User: The target is FlgB, a flagellar basal body rod protein from an unclassified Solimonas, and the binder is a nanobody. Here are the starting sequences.

Target, FlgB: MSDPLSSVTFDLALASLDLSMARHRLIAANIANHATAGYEPQRLDFESHLAAINASAQAGAPQADVREQLRALVEGLPVEAQGGQTVQLDDEINQLLTNTLHYNAVLTGLGKLGALNKIAIDGAP
Starting nanobody: QVQLQESGGGLVQAGGSLRLSCAASGSIANVYLATWYRQAPGKQREWVATMNRNGRISYASSVEGRFTLSRDNAKNTVYLQMNSLKPEDTAVYYCNLLTRRGDYWGQGTQVTVSS

Predicted structure:
Amino acid sequence: MSDPLSSVTFDLALASLDLSMARHRLIAANIANHATAGYEPQRLDFESHLAAINASAQAGAPQADVREQLRALVEGLPVEAQGGQTVQLDDEINQLLTNTLHYNAVLTGLGKLGALNKIAIDGAP
Amino acid sequence: QVQLQESGGGLVQAGGSLRLSCAASGSIANVYLATWYRQAPGKQREWVATMNRNGRISYASSVEGRFTLSRDNAKNTVYLQMNSLKPEDTAVYYCNLLTRRGDYWGQGTQVTVSS
Repeated sequence: MSDPLSSVTFDLALASLDLSMARHRLIAANIANHATAGYEPQRLDFESHLAAINASAQAGAPQADVREQLRALVEGLPVEAQGGQTVQLDDEINQLLTNTLHYNAVLTGLGKLGALNKIAIDGAP
Repeated sequence: QVQLQESGGGLVQAGGSLRLSCAASGSIANVYLATWYRQAPGKQREWVATMNRNGRISYASSVEGRFTLSRDNAKNTVYLQMNSLKPEDTAVYYCNLLTRRGDYWGQGTQVTVSS
């Protein structure tokens, strides 16, 4: 059902980049504060939400609903850490690496999608 | 570590009302998102309504004007008031909280709207 060149697919990819950037900042803050007493690491586990939004789009949800879900998710991004739990440094490093790989994969996909749109507009490979 | 319990579902005639509750075992004051989804048999899960940490409340176009999302931080509970119910609203309704500690789901509550 999803059209890879549709504006909804592009909106999902752009939201994924914003969310990955926010998660990168949270993980970096967790690492920087791993020895800080009272620091509580923050997580942003957005993949199941994006999967749910994508499933809605595939089931025929109106584009306005999909965009509003994405806007609400991105607008609510965390900005601060709070105390309470011990940071597991190895886990945070692994999550940072995994998040970087996801971010790069989305950037590559956007680059390919942009190239396809340019070919369609210009009429040449 | 957060457990969610939905309640308030049931059988209701078209045009009726129900209020769903999602009680959390911990504080909901700092959640990133509180979301209701629904899923009818054989269909994919459908977004219903979302409240984010900044107080933005958003509704799916299919329920806007009929459903109202709210919360009570003192009771750690999110509510979905459903008015003017239609047979197509029949589904299992799920509560989801996206928090700083993780993504948590309830087990769902059945809503059945008869014509």

How does the starting design sit?

Reply: What follows describes computed models and predicted binding; nothing has been tested in an assay. Numbering simply counts along each chain, without an antibody scheme.

In the model, the nanobody covers helices and loops of FlgB with all three CDRs. In CDR1, binder Y32 hydrogen-bonds to the backbone of target R43 and packs on target L44 and P78, while L33 rests on target L73. In CDR2, R56 forms salt bridges with target E68 and E75, and S58 hydrogen-bonds to E68. In CDR3, R100 and R101 both pair with target E40, L98 packs on target H49, and D103 hydrogen-bonds to target S48. Framework residue W47 lies against target D65, E68 and Q69.

Each round edits the parent sequence, meaning the best design so far.

User: The first round combines two edits, L33N in CDR1 and D103Q in CDR3. How does that fare?

Reply: The pair is predicted to be strongly damaging, so the parent sequence stays as it is. L33 had packed on target L73, and D103 had bonded to target S48. With both changed, the model finds no placement it can trust, so there are no new contacts to compare. Asparagine is polar and a poor match for a leucine neighbor, which may contribute, but the two edits can't be separated.

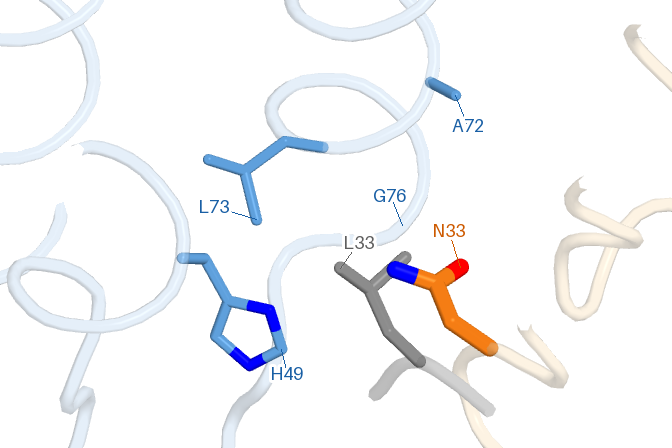
L33N near target H49, A72, L73 and G76, with the old side chain in gray, the new one in orange and the target's residues in blue. The close-ups each come from a single predicted structure, whose polar contacts are dashed; only those that persist from model to model count as bonds in the text.

User: Next come R56Y in CDR2 and R100M in CDR3. What does the prediction say?

Reply: Strongly damaging again, and neither edit is kept. Both arginines had acidic partners on the target: R56 paired with E68 and E75, R100 with E40. Tyrosine and methionine carry no charge, so those salt bridges can't form, a likely reason that the model no longer commits to a pose. Which loss matters more is unknown.

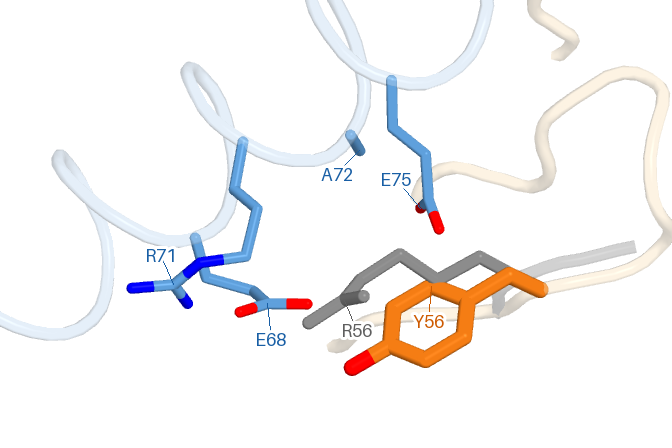
R56Y laid onto the earlier design's pose, near target E68, R71, A72 and E75.

User: What about R53Y in CDR2 together with G102E in CDR3?

Reply: This combination is predicted to be strongly damaging, and the parent sequence is unchanged. R53 had only packed on target G76, and G102 had little more than grazed target D45. The edited design has no dependable pose. One possible cause is that E102 brings a negative charge close to D45, which is also negative, though R53Y could be at fault instead.

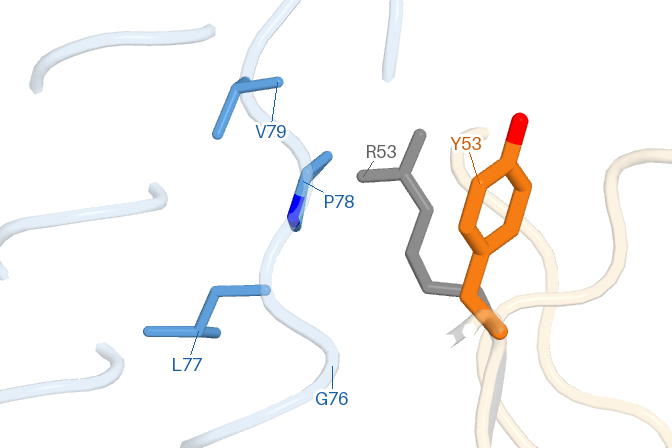
R53Y laid onto the earlier design's pose, near target G76, L77, P78 and V79.

User: The following round makes S58Y in CDR2 and L98W in CDR3. Does the parent sequence change?

Reply: Yes. The pair is predicted to be advantageous, and both edits are carried forward. Y58 now packs on target E68, R71 and A72 and hydrogen-bonds to E75, where S58 had touched only E68. W98 spreads over target L44, F46, H49 and L73, where L98 had reached only H49. D103 also moves its hydrogen bond to H49. Some contacts go, including the salt bridge from R56 to E68. The larger aromatic side chains probably help by covering more of the surface, but the gain belongs to the pair.

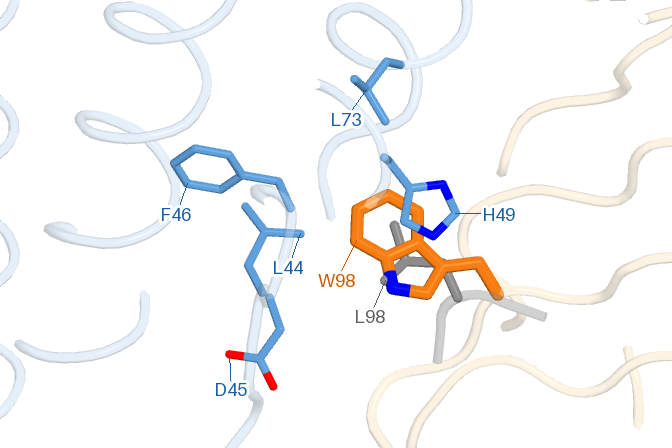
L98W near target L44, D45, F46, H49 and L73.

User: Now two CDR1 edits, N30R and L33Y. What happens?

Reply: They are predicted to be strongly damaging and are dropped. The binder shifts on the target: Y33 packs on target L14 and hydrogen-bonds to D18, while R30 finds no lasting partner. In exchange, Y32 loses the backbone of target R43 and its packing on L44, and T50 leaves A72. Tyrosine is much larger than leucine and may not fit where L33 sat, though N30R could share the blame.

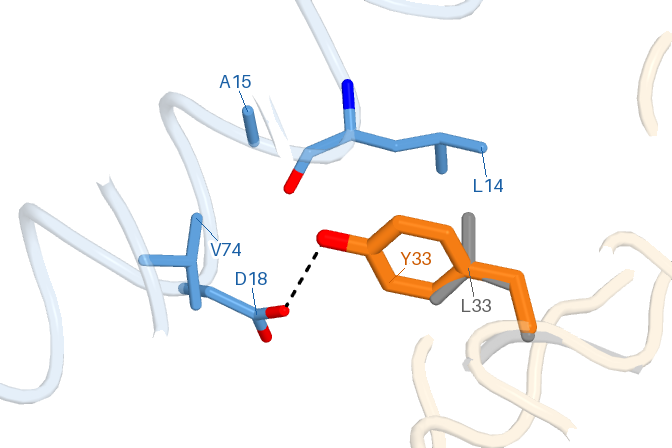
L33Y in its new pose, with the old binder laid over it, near target L14, A15, D18 and V74.

User: The next round is a single edit, Y58F. It removes just one hydroxyl. Is that tolerated?

Reply: No, it is predicted to be strongly damaging, and Y58 stays. That hydroxyl had hydrogen-bonded to target E75, while the ring packed on E68, R71 and A72. Phenylalanine keeps the ring but can't make the hydrogen bond, and the model loses its confident placement. Because this edit stands alone, it suggests that the hydroxyl matters as well as the ring.

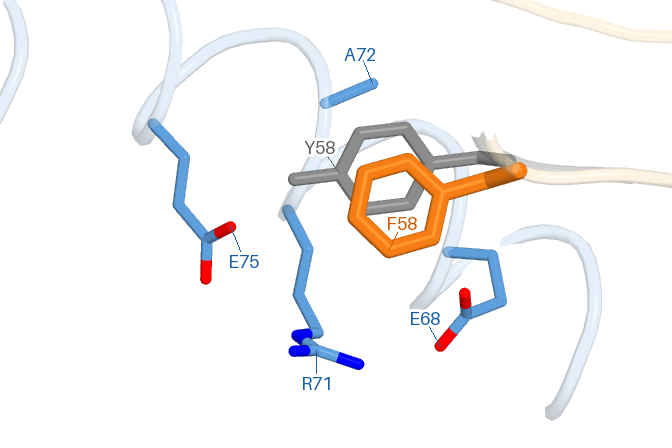
Y58F laid onto the earlier design's pose, near target E68, R71, A72 and E75.

User: Then N30Q and Y32V, both in CDR1?

Reply: Together they are predicted to be strongly damaging, so the parent sequence holds. Y32 had bonded to the backbone of target R43 and packed on L44 and P78; V32 only skims G76 and P78. The pose moves, and R100 and R101 both lose target E40. Valine has neither a ring nor a hydroxyl, which probably explains the weaker hold at position 32. Q30 makes no steady contact.

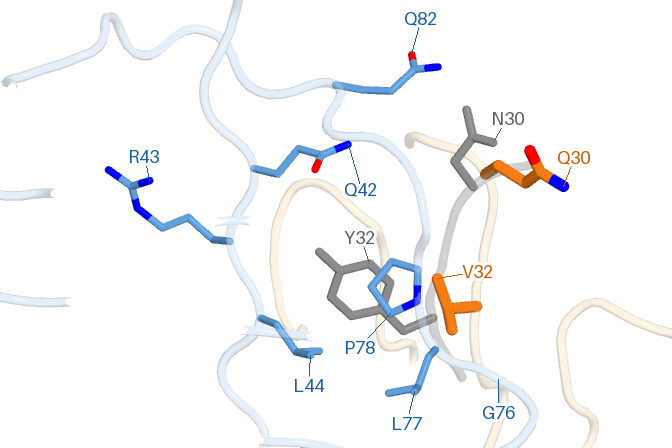
Y32V and N30Q near target Q42, R43, L44, G76, L77, P78 and Q82.

User: What if position 58 gets a bigger aromatic, with Y58W and D103H made together?

Reply: That is predicted to be strongly damaging, and neither edit survives. Y58 had combined packing on target E68, R71 and A72 with a hydrogen bond to E75, and D103 had bonded to target H49. No trustworthy pose emerges from the edited design. Tryptophan is bulkier and lacks tyrosine's hydroxyl, which may be part of the trouble, but D103H clouds the reading.

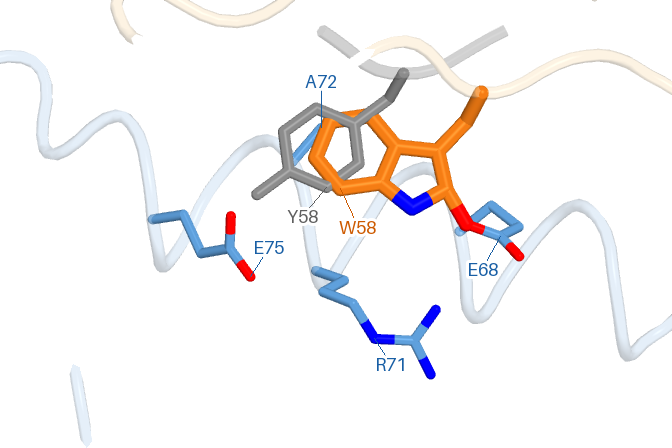
Y58W near target E68, R71, A72 and E75.

User: Next are R56H in CDR2 and W98D in CDR3. The outcome?

Reply: Strongly damaging, according to the prediction; the parent sequence remains. W98 had packed on target L44, F46, H49 and L73, and R56 had a salt bridge with E75. The model can't place the new version with confidence. A charged aspartate is badly suited to a patch rich in greasy side chains, a plausible cause, with the loss of R56 as another.

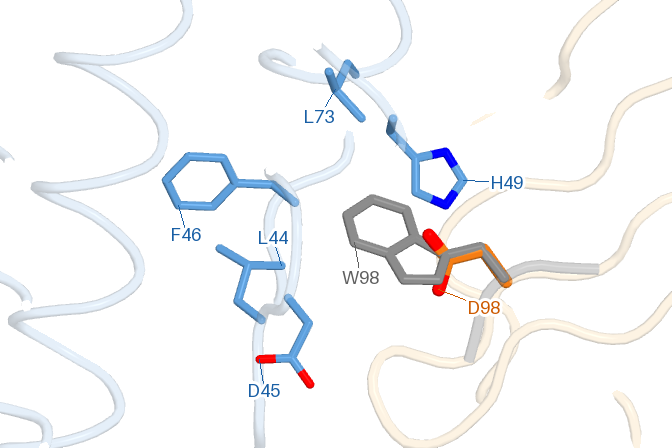
W98D laid onto the earlier design's pose, near target L44, D45, F46, H49 and L73.

User: Two CDR3 edits follow, R100S and D103T. R100 looks useful, so what happens without it?

Reply: The two edits are predicted to be advantageous, and both join the parent sequence. R100 had paired with target E40 and packed on Q82. S100 gives that up, packs on target Q42 and forms a backbone-to-backbone hydrogen bond with R43. T103 keeps both the hydrogen bond to H49 and the packing there. R101 still pairs with E40, so the second arginine may have been dispensable. The two effects aren't separated.

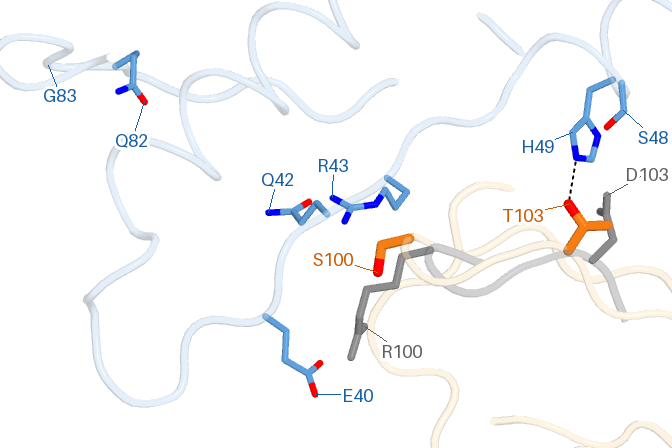
R100S and D103T near target E40, Q42, R43, S48, H49, Q82 and G83.

User: Now Y32R on its own. Can arginine replace that tyrosine?

Reply: Not well: the edit is predicted to be damaging, and Y32 is retained. R32 keeps the hydrogen bond to the backbone of target R43 and the packing on L44, and adds a bond to Q42. It loses the packing on R43 and P78, however, and N52 and R53 both come away from target G76. Arginine has no aromatic ring, and the new hydrogen bond seems not to make up for that.

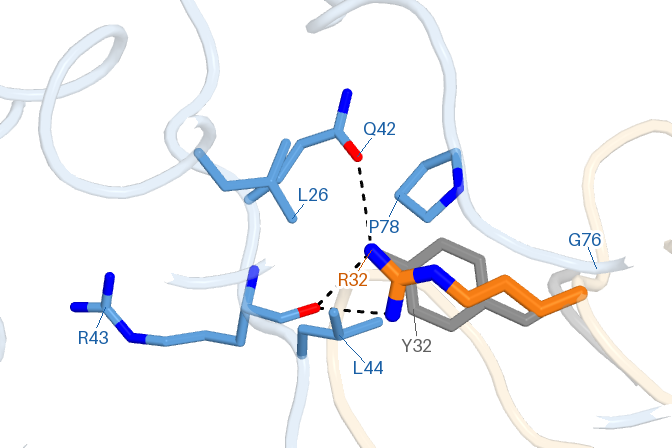
Y32R near target L26, Q42, R43, L44, G76 and P78.

User: The round after that pairs N30L with R56Y. How does it do?

Reply: It is predicted to be strongly damaging, and both edits are discarded. N30 had no steady target contact, whereas R56 held a salt bridge with target E75. The model offers no reliable pose. Losing the positive charge opposite E75 is the likelier cause, though N30L can't be cleared.

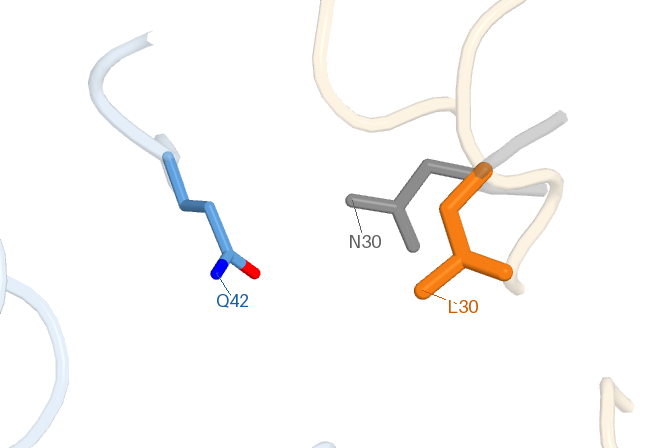
N30L laid onto the earlier design's pose, near target Q42.

User: And N54S with Y58L, both in CDR2?

Reply: The prediction is strongly damaging, so the parent sequence stands. L58 packs on target E68 but gives up R71, A72 and the hydrogen bond to E75. S54 barely meets E75, whose backbone N54 had held. R56 regains a salt bridge with E68, yet this doesn't rescue the design. Leucine can't hydrogen-bond through its side chain, which fits the loss, although N54S may add to it.

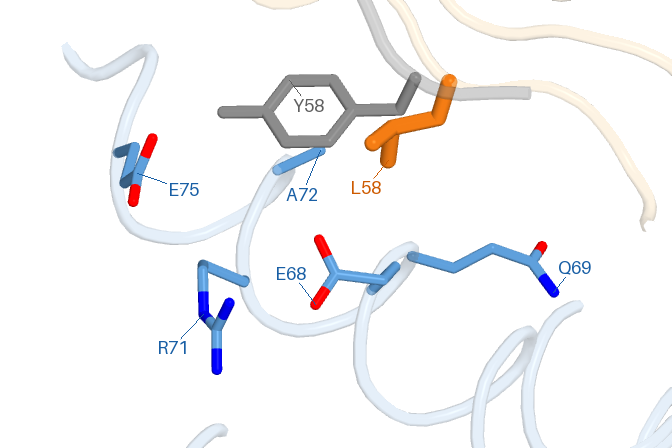
Y58L near target E68, Q69, R71, A72 and E75.

User: Next is R101H alone, at the remaining arginine facing E40. What's the effect?

Reply: It is predicted to be tolerated, with essentially no change, so it isn't carried forward. R101 had a salt bridge with target E40, while H101 hardly reaches it. Since losing the contact costs so little, that salt bridge probably contributes only modestly to predicted binding.

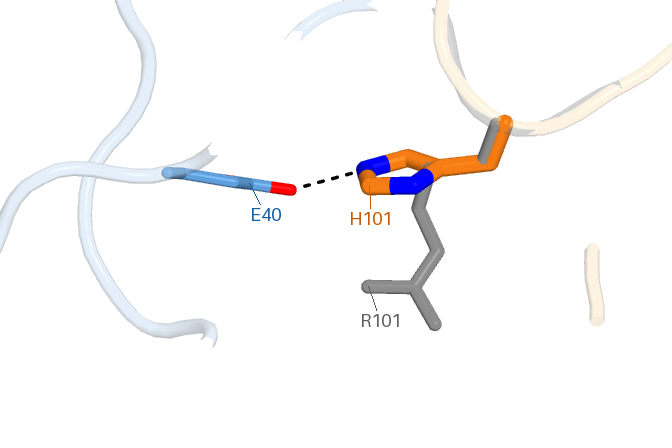
R101H near target E40.

User: What about N52L in CDR2 with W98M in CDR3?

Reply: This pair is predicted to be damaging, and the parent sequence keeps N52 and W98. The binder adopts a different pose. M98 packs on target H49, A72 and L73 but loses L44, D45 and F46, while L52 swaps G76 for D65 and Q69. Methionine is greasy but lacks tryptophan's broad ring, which may explain the smaller footprint. N52L may also play a part.

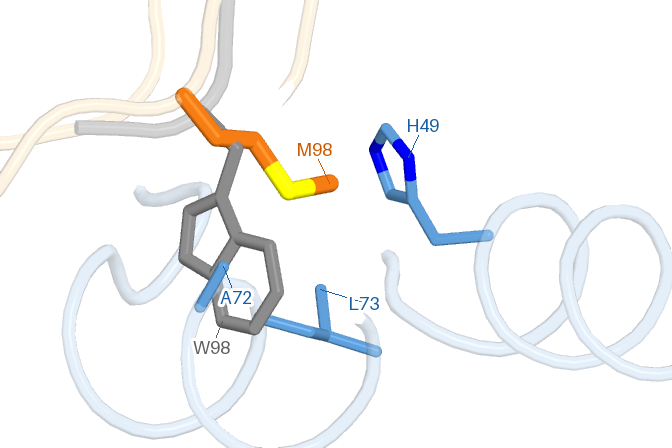
W98M in its new pose, with the old binder laid over it, near target H49, A72 and L73.

User: Now T50S, a small edit in CDR2. Does it matter?

Reply: It is predicted to be advantageous, and S50 enters the parent sequence. T50 had packed on target A72, which S50 scarcely meets. Elsewhere, W98 adds packing on target L77, and N52 gains a hydrogen bond to the backbone of E75 as N54 loses its own. Serine is slightly smaller, which may let the neighbors settle differently, but the contacts don't clearly account for the gain.

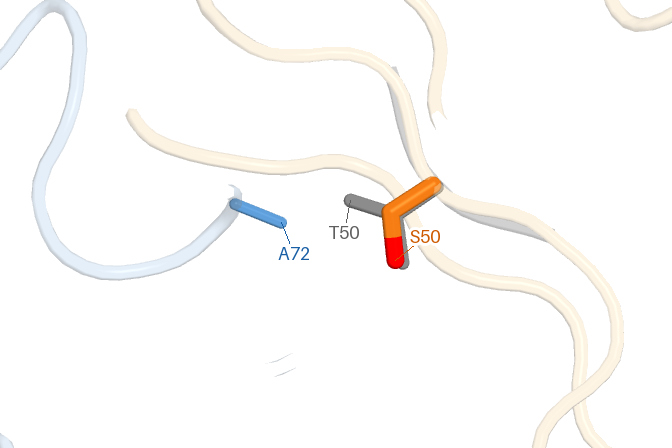
T50S near target A72.

User: Where does that leave the best design?

Reply: The best design is the parent sequence with T50S included. It differs from the start by T50S, S58Y, L98W, R100S and D103T, and is predicted to bind far better.

Final nanobody: QVQLQESGGGLVQAGGSLRLSCAASGSIANVYLATWYRQAPGKQREWVASMNRNGRIYYASSVEGRFTLSRDNAKNTVYLQMNSLKPEDTAVYYCNLWTSRGTYWGQGTQVTVSS

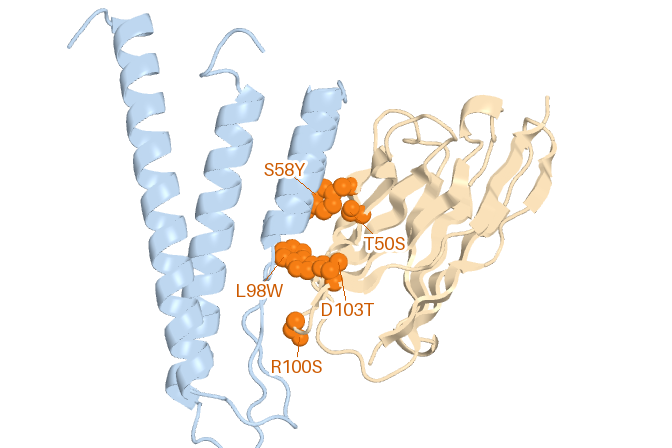
The whole final complex, with FlgB in pale blue, the nanobody in pale orange, and the side chains at edited positions 50, 58, 98, 100 and 103 as orange spheres.

User: So what does this target want from a binder?

Reply: The predictions favor a broad aromatic at binder position 98, set against target L44, F46, H49, L73 and L77. Aspartate and methionine both fared worse there, though each came with another edit.

Position 58 favors tyrosine, which offers a ring for target R71 and A72 and a hydroxyl for E75. Phenylalanine alone was strongly damaging; tryptophan and leucine also failed, in pairs. Position 32 favors tyrosine too, against target R43, L44 and P78: arginine alone was damaging, and valine failed alongside N30Q.

Keep a positive charge at position 56, facing target E75. Every replacement there failed, but always with a partner edit. Leucine at 33 is also the safer choice, with the same caveat.

Near target E40, charge appears less critical: R101H was tolerated, and serine at 100 was part of an advantageous pair. Methionine at 100 was not, but it came with R56Y. At 103, threonine by target H49 did well in that same advantageous pair, while glutamine and histidine sat in failing ones. Position 50 favors small serine, for reasons the contacts leave open.

Above all, avoid putting acidic groups into the greasy patch around W98, stripping the hydroxyl from Y58, or judging an edit by its contact count alone.